# Fitting a minibinder to a carrier domain

The chemical problem at this site is that greasy and acidic side chains sit close together. A binder has to cover exposed leucine, methionine and valine without leaving the neighbouring carboxylates cut off from both water and a partner. The target is a carrier domain-containing protein from Pseudomonadota, and the binder is a helical protein of 91 residues.

Target sequence: MNENTVGTHTIDEIILIISEVLQLSDRVRQRMTAETQLLGAVPEFDSMAVVSVITALEEHYGFVIDDDEVEASTFETVGSLVDFVNGKLL

Starting binder: DEDEDEKIERIIARVRERAREIIRRFLAEARRAGAGGGLSEEERESIYRRFRSSLRKILSENGIDDARKIYKAEVVVALLARRAIRRLERA

Folding the sequences together gives this model.
């Protein structure tokens, strides 16, 4: 079970998850912010990577994500993904 | 542009409605080959690629070539396939 509560360090956790799934360098990871674009901007972030990120989020936070809860816009930026995860944790 | 988005949504909806049947057939084929009760990660990836290729072909045949729209549709279909696989493996 994730020991972090809602709202604490969520963006840092999500950046780490994305970086691990896509095997991004520490330099790229350290530059990421809520405004960092993912879908269509990071070549490694394709439809298969989206599935891997979803799976990693479910395992890390202990929730289930249904296909009707997410849209492609959910993955436009780091911030949009953080917002989605925060909504699931409330 | 709106007409194109409607075509894409109808194609996605059709895939959603048929996803359970398509995945059940893939699972049956895997089980006949002796794969056991579920799909390996490699088999799941193969299914995802097949859905992606089929989606790209259908979109192209309907004159849809906007890369961003195609990529968004691919994400939606991949998520639909993922959920269908997990539901059918649990059933």
């Amino acid at each position: 079970m994730n020991e972090n509560t809602v709202g604490t360090h969520t963006i840092d956790e999500i950046i780490l998850i994305i970086s691990e799934v896509l095997q991004l360098s520490d330099r790229v990871r350290q530059r990421m912010t809520a405004e960092t674009q993912l879908l269509g901007a990071v070549p490694e972030f394709d439809s298969m990577a989206v599935v891997s990120v979803i799976t990693a989020l479910e395992e890390h936070y202990g929730f289930v994500i249904d296909d009707d809860e997410v849209e492609a816009s959910t993955f436009e930026t780091v911030g949009s993904l953080v917002d989605f995860v925060n909504g699931k944790l409330l | 542009d709106e007409d194109e988005d409607e075509k894409i949504e109808r194609i996605i909806a059709r895939v959603r409605e048929r996803a359970r049947e398509i995945i059940r057939r893939f699972l049956a084929e895997a089980r006949r080959a002796g794969a056991g009760g579920g799909l390996s990660e490699e088999e799941r990836e193969s299914i995802y690629r097949r859905f992606r290729s089929s989606l790209r072909k259908i979109l192209s045949e309907n004159g849809i070539d906007d890369a961003r729209k195609i990529y968004k549709a691919e994400v939606v279909v991949a998520l639909l396939a993922r959920r269908a696989i997990r539901r059918l493996e649990r059933a």

Every structure and binding verdict here comes from computation rather than experiment. Each variant is built on, and compared with, the best design so far, called the reference. Residues belong to the binder unless marked as the target's.

## 1. Positions 74 and 82

In this binder, p.Glu74Gln + p.Arg82Ser is predicted to reduce binding. In the reference, both residues lie on helix 3: Glu74 grazes target Ser47, while Arg82 rests against target Val51 and forms a salt bridge with target Glu58. Serine cannot make that bridge, a plausible cause, but the variant has no reliable pose and the two replacements cannot be separated.

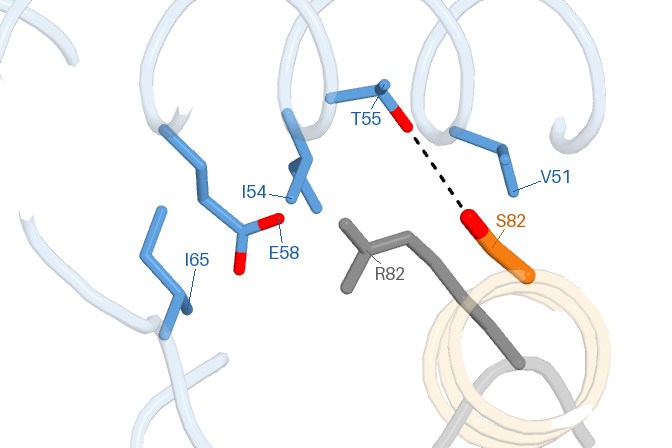
The p.Arg82Ser site with target Val51, Glu58 and Ile65, showing the old side chain in gray, the new in orange and target residues in blue. Dashes in these pictures mark polar contacts in a single prediction; the discussion ignores those that don't recur across predictions.

## 2. Position 75

After p.Val75Ile, the modelled binder holds the target about as tightly as the reference does. Val75, on helix 3, sits against target Ser47 and Val50, and isoleucine's extra carbon extends this to target Leu39 and Phe75. Arg68 and Lys72 gain salt bridges to target Glu76, while Tyr71 loses its hydrogen bond to the backbone of target Phe45. The added contacts bring no net benefit.

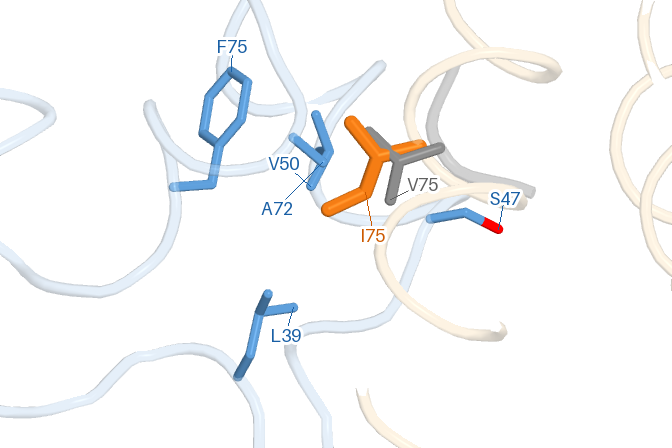
The p.Val75Ile site with target Leu39, Ser47, Val50 and Phe75.

## 3. Position 86

The p.Arg86Lys variant shows essentially unchanged predicted binding. Either side chain reaches from helix 3 to form a salt bridge with target Glu58, so a flexible positive charge seems sufficient here.

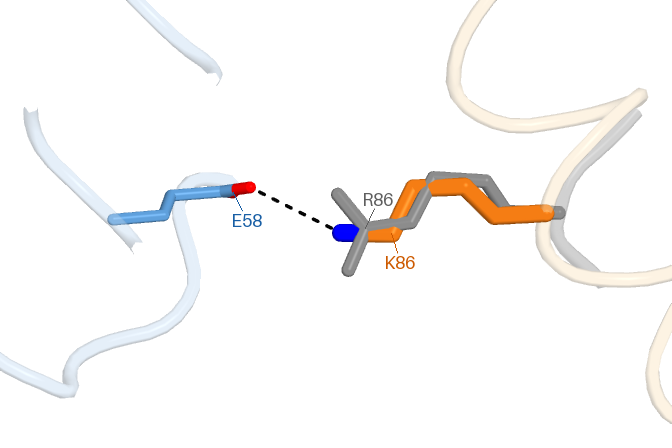
The p.Arg86Lys site with target Glu58.

## 4. Positions 16 and 75

Predicted engagement of the target falls sharply with p.Arg16Lys + p.Val75Asp, and no dependable pose emerges. Arg16, on helix 1, only brushes target Asp67, whereas Val75 lies against target Ser47 and Val50. Burying a carboxylate there, near target Asp46, is the likelier culprit, although neither replacement is tested alone.

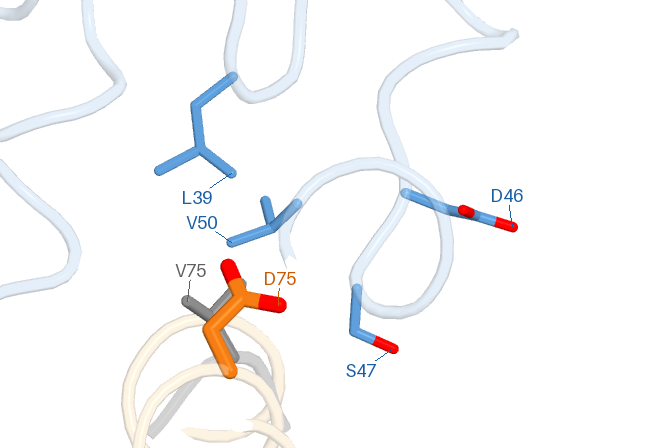
The p.Val75Asp variant laid onto the earlier design's pose, with target Leu39, Asp46, Ser47 and Val50.

## 5. Position 79

If the binder acquires p.Leu79Ile, the complex is expected to be about as stable as before. Leu79, on helix 3, touches target Val70, and isoleucine adds target Ile54 and Asp67. Other contacts shift both ways: Val75 reaches target Phe75, but Arg83 leaves target Asp67 and Tyr71 loosens its contacts. Either hydrophobic isomer appears to suit this spot.

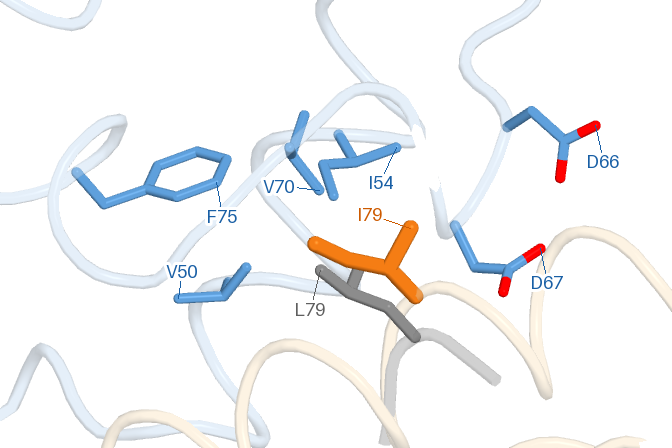
The p.Leu79Ile site with target Ile54, Asp67 and Val70.

## 6. Position 83

In this binder, p.Arg83Lys makes little difference to predicted binding. Arg83, on helix 3, leans on target Asp67. Lysine instead pairs with target Asp66, and Arg16 bridges to target Asp67. This acidic stretch apparently accepts more than one arrangement of positive charges.

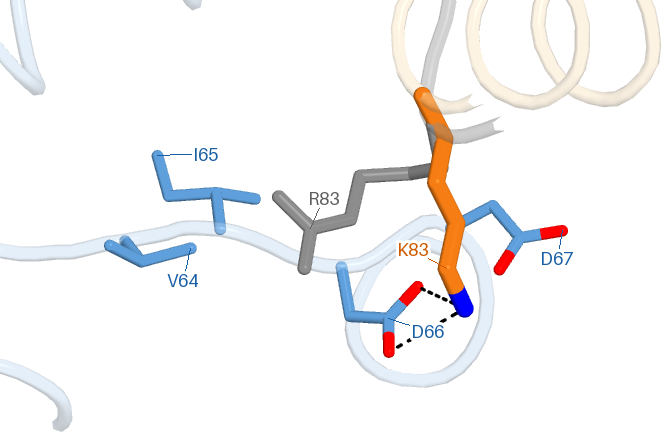
The p.Arg83Lys site with target Asp66 and Asp67.

## 7. Position 78

After p.Ala78Gln, the computed hold on the target is about the same as the reference's. Ala78, on helix 3, scarcely reaches target Ser47 and Val51, while glutamine settles against both. There is evidently room, but the cost of drying a polar amide may cancel the added contact.

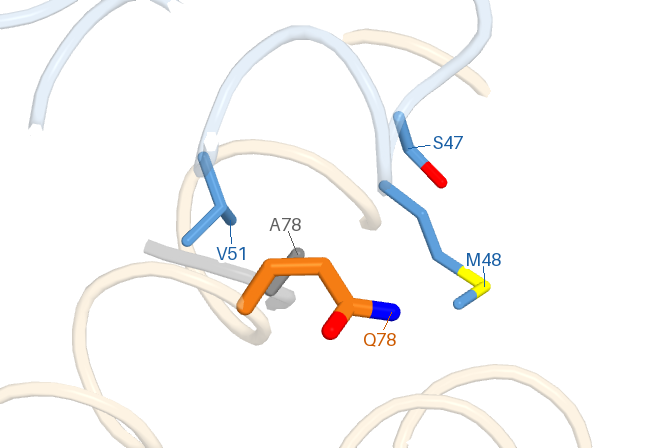
The p.Ala78Gln site with target Ser47, Met48 and Val51.

## 8. Position 71

The p.Tyr71Leu variant shows far better predicted binding and becomes the reference. Tyr71, on helix 3, lies against target Leu39 and Asp46 and hydrogen-bonds to the backbone of target Phe45 and Asp46. Leucine keeps only the contact with target Leu39, while Arg49 on helix 2 gains one with target Met48.

Losing hydrogen bonds need not hurt, since they must first repay the water they displace. A smaller, nonpolar side chain may let the helix seat better, though the contacts alone do not explain so large a gain.

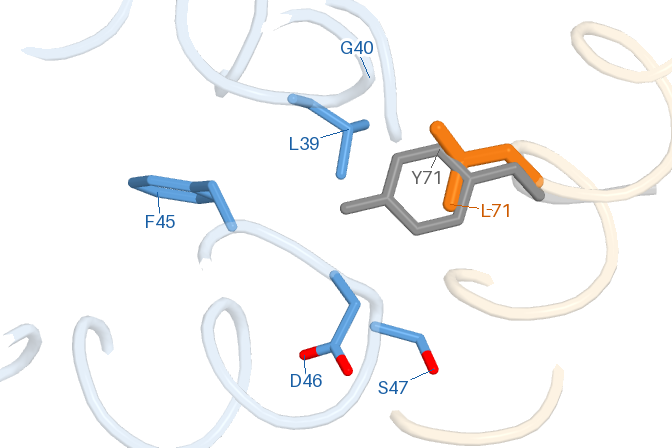
The p.Tyr71Leu site with target Leu39, Phe45 and Asp46.

## 9. Position 48

With p.Tyr48Trp, modelled engagement of the target drops steeply. Tyr48, on helix 2, covers target Val51, but tryptophan lies against target Ser47 and Met48 instead. Arg49 loses target Met48, and Ala78 loses target Ser47. The larger ring seems to displace its neighbours while leaving the valine uncovered.

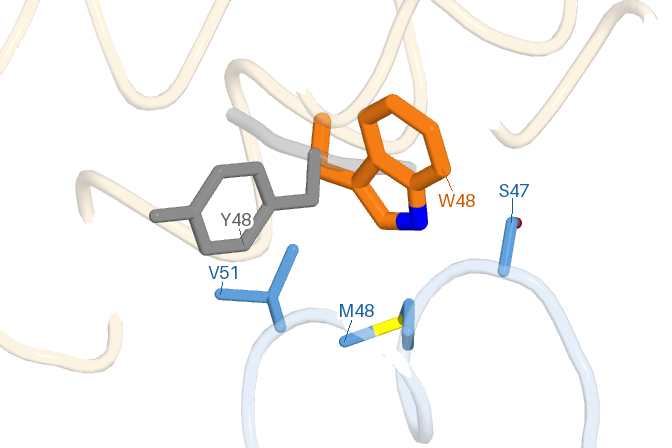
The p.Tyr48Trp site with target Ser47, Met48 and Val51.

## 10. Position 72

Given p.Lys72Asn, the complex should be about as stable as before, by prediction. Lys72, on helix 3, rests on target Ala72, which the shorter asparagine hardly reaches. That contact probably contributes little.

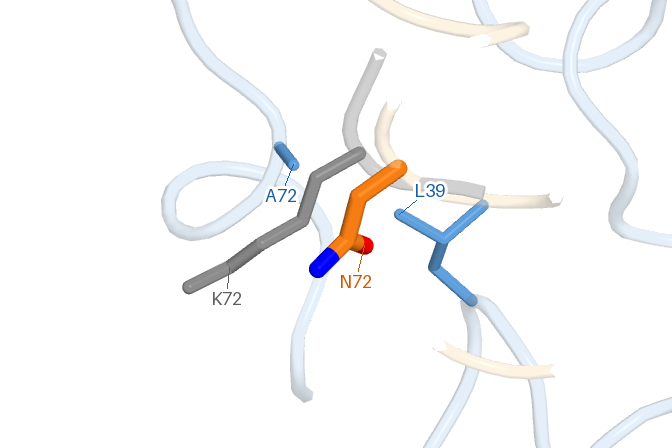
The p.Lys72Asn site with target Leu39 and Ala72.

## 11. Position 78

In this binder, p.Ala78Leu boosts predicted binding, and it is carried forward alongside Leu71. Alanine touches only target Ser47, whereas leucine also covers target Met48 and Val51. Leu71 and Glu74 now meet target Ser47 too, Glu74 through a hydrogen bond. Nonpolar bulk plausibly suits this patch better than glutamine does, although glutamine was tried with Tyr71 still present.

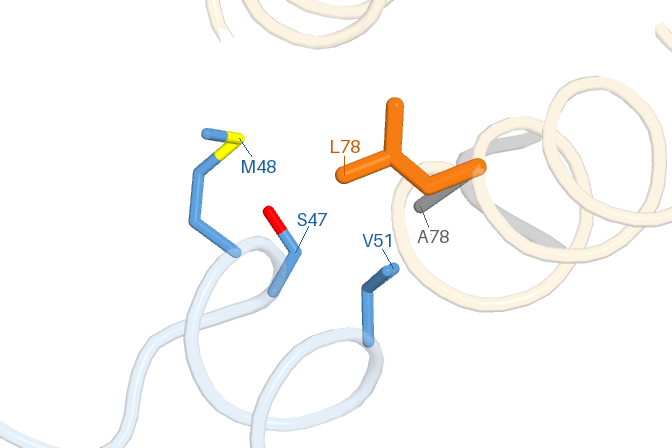
The p.Ala78Leu site with target Ser47, Met48 and Val51.

## 12. Position 75

After p.Val75Ile, the binder is predicted to hold the target more loosely than the reference does. Valine now nestles among target Leu39, Ser47, Val50 and Ala72. Isoleucine loses target Ala72, and new contacts from Leu80 to target Asp67 and Arg82 to target Thr55 do not compensate. In variant 2, valine had a less complete fit to disturb, which may be why the same replacement was tolerated.

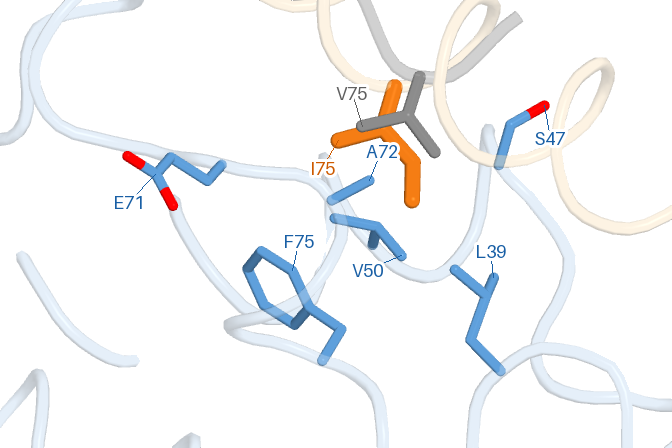
The p.Val75Ile site with target Leu39, Ser47, Val50 and Ala72.

## 13. Positions 67 and 76

The p.Ala67Pro + p.Val76Ile variant shows about the same computed binding. Both positions lie on helix 3 without lasting target contact, before or after. Proline can disrupt a helix, but is presumably tolerated this close to its start.

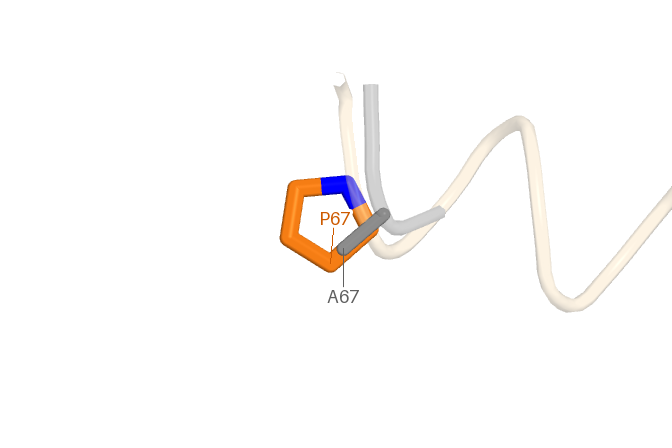
The p.Ala67Pro site, with no target residue close enough to draw.

## 14. Positions 48 and 82

Predicted engagement wanes greatly with p.Tyr48His + p.Arg82Leu. Histidine keeps tyrosine's contact with target Met48 but not with target Val51. Leucine gives up arginine's salt bridge to target Glu58 and hydrogen bond to the backbone of target Ile65, merely skimming target Val51 and Thr55. Arg52 also loses its bridge to target Asp46. Either replacement, or both, could be responsible.

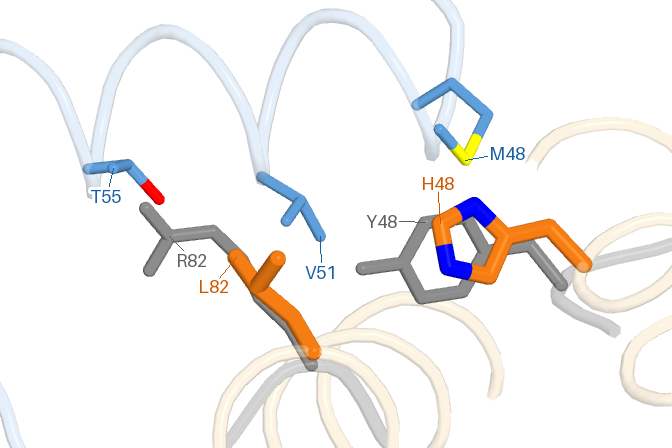
The p.Tyr48His + p.Arg82Leu sites with target Met48, Val51 and Thr55, the old binder laid onto the new pose.

## 15. Positions 52 and 72

If the binder takes on p.Arg52Asn + p.Lys72Phe, the modelled complex is much less stable. Arg52, on helix 2, pairs with target Asp46 and lies along target Met48; asparagine does neither. Phenylalanine spreads beyond target Ala72 onto target Val70 and Glu71, while Tyr48, Val75 and Leu79 lose target Val51, Leu39 and Val70, respectively. The missing charge, an intrusive ring, or both may be to blame.

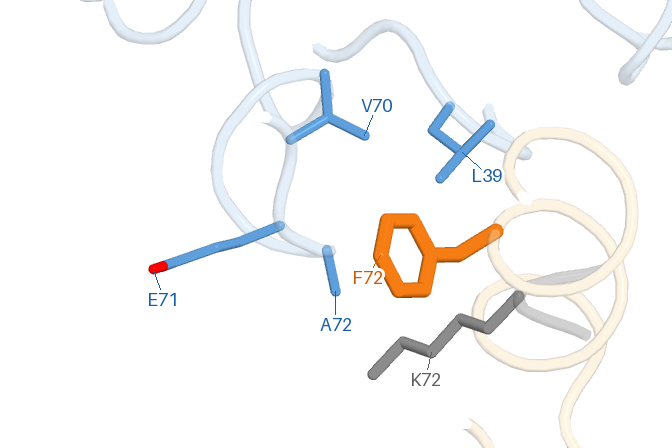
The p.Lys72Phe site with target Val70, Glu71 and Ala72.

## 16. Positions 1 and 23

In this binder, p.Asp1Ser + p.Ile23Ala improves predicted binding, and both replacements join the reference. Neither the N-terminal residue nor position 23 on helix 1 keeps contact with the target in either design. The contacts therefore do not explain the gain, and neither replacement can be credited alone.

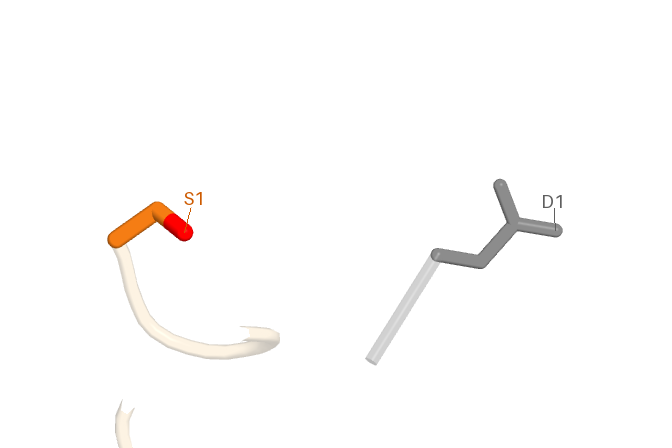
The p.Asp1Ser site, the old binder laid onto the new pose, with no target residue close enough to draw.

## 17. Position 75

After p.Val75Ile on this background, the predicted hold is far looser than the reference's. Isoleucine again keeps target Leu39, Ser47 and Val50 but loses target Ala72, while Leu78 gains target Val51. This supports a pocket now sized for valine, without explaining why the penalty is larger than in variant 12.

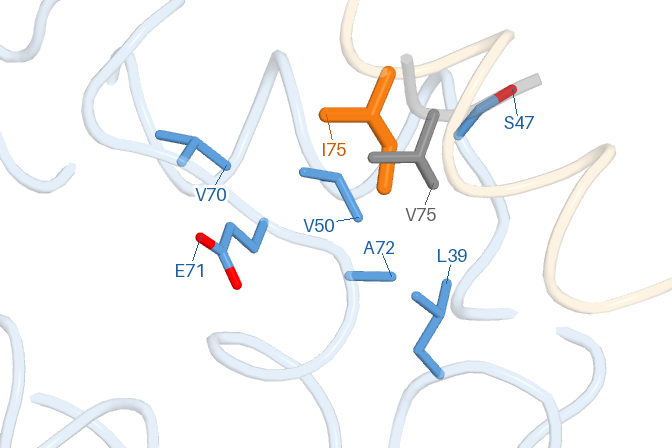
The p.Val75Ile site with target Leu39, Ser47, Val50 and Ala72.

## 18. Position 54

The p.Ser54Glu variant shows poorer predicted binding. This helix 2 position makes no persistent target contact with either side chain. Long-range repulsion from the acidic target is conceivable, but the contacts offer no explanation.

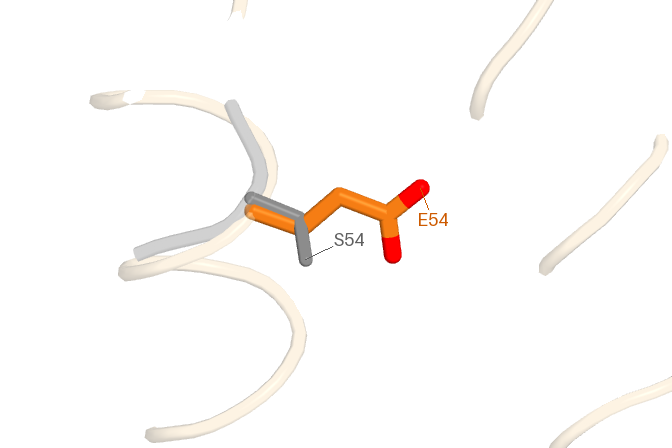
The p.Ser54Glu site, with no target residue close enough to draw.

## 19. Position 82

With p.Arg82Ser alone, computed engagement of the target weakens greatly. Serine reaches neither target Glu58 nor the backbone of target Ile65, both bonded by arginine. Leu71, Val75 and Arg83 also lose contacts, despite gains at Leu79 and Leu80. This isolates a replacement from variant 1 and suggests that Arg82 anchors helix 3.

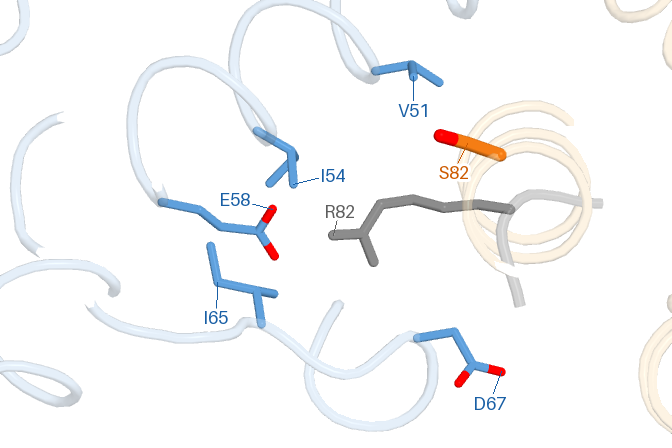
The p.Arg82Ser site with target Val51, Glu58 and Ile65.

## The best design

The best design is variant 16, carrying p.Asp1Ser + p.Ile23Ala + p.Tyr71Leu + p.Ala78Leu. It is predicted to bind far better than the starting binder, with a confidently modelled interface.

Final sequence: SEDEDEKIERIIARVRERAREIARRFLAEARRAGAGGGLSEEERESIYRRFRSSLRKILSENGIDDARKILKAEVVVLLLARRAIRRLERA

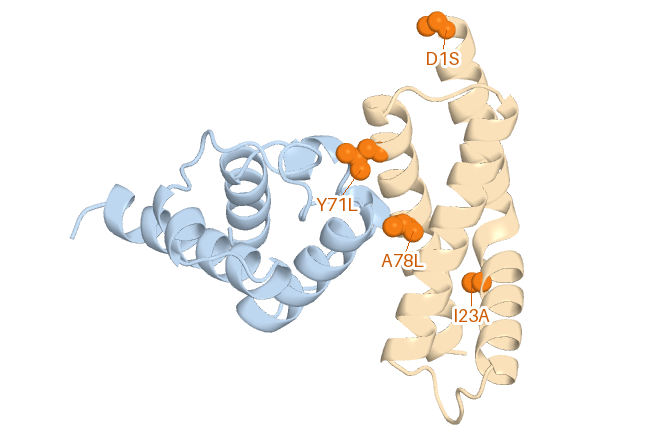
The final complex, with the target pale blue, the binder pale orange and side chains that differ from the start as orange spheres.

## What this target wants

The predictions favor a closely fitted nonpolar stripe on helix 3: leucine at 71 against target Leu39, valine at 75 among target Leu39, Ser47, Val50 and Ala72, leucine at 78 over target Ser47 and Met48, and leucine or isoleucine at 79 by target Val70. From helix 2, they favor tyrosine at 48 over target Met48 and Val51.

Around that stripe, they favor positive charges, most clearly Arg82 reaching target Glu58 and the backbone of target Ile65. Arg52 opposite target Asp46 also looks worth keeping, though it was never replaced alone. Positions 83 and 86 accept lysine in the starting background.

They disfavor shortening Arg82, tryptophan at 48, glutamate at 54, isoleucine at 75 once the surrounding fit is snug, and probably an acid at 75. In these models, the shape and placement of a side chain matter more than how much of the target it touches.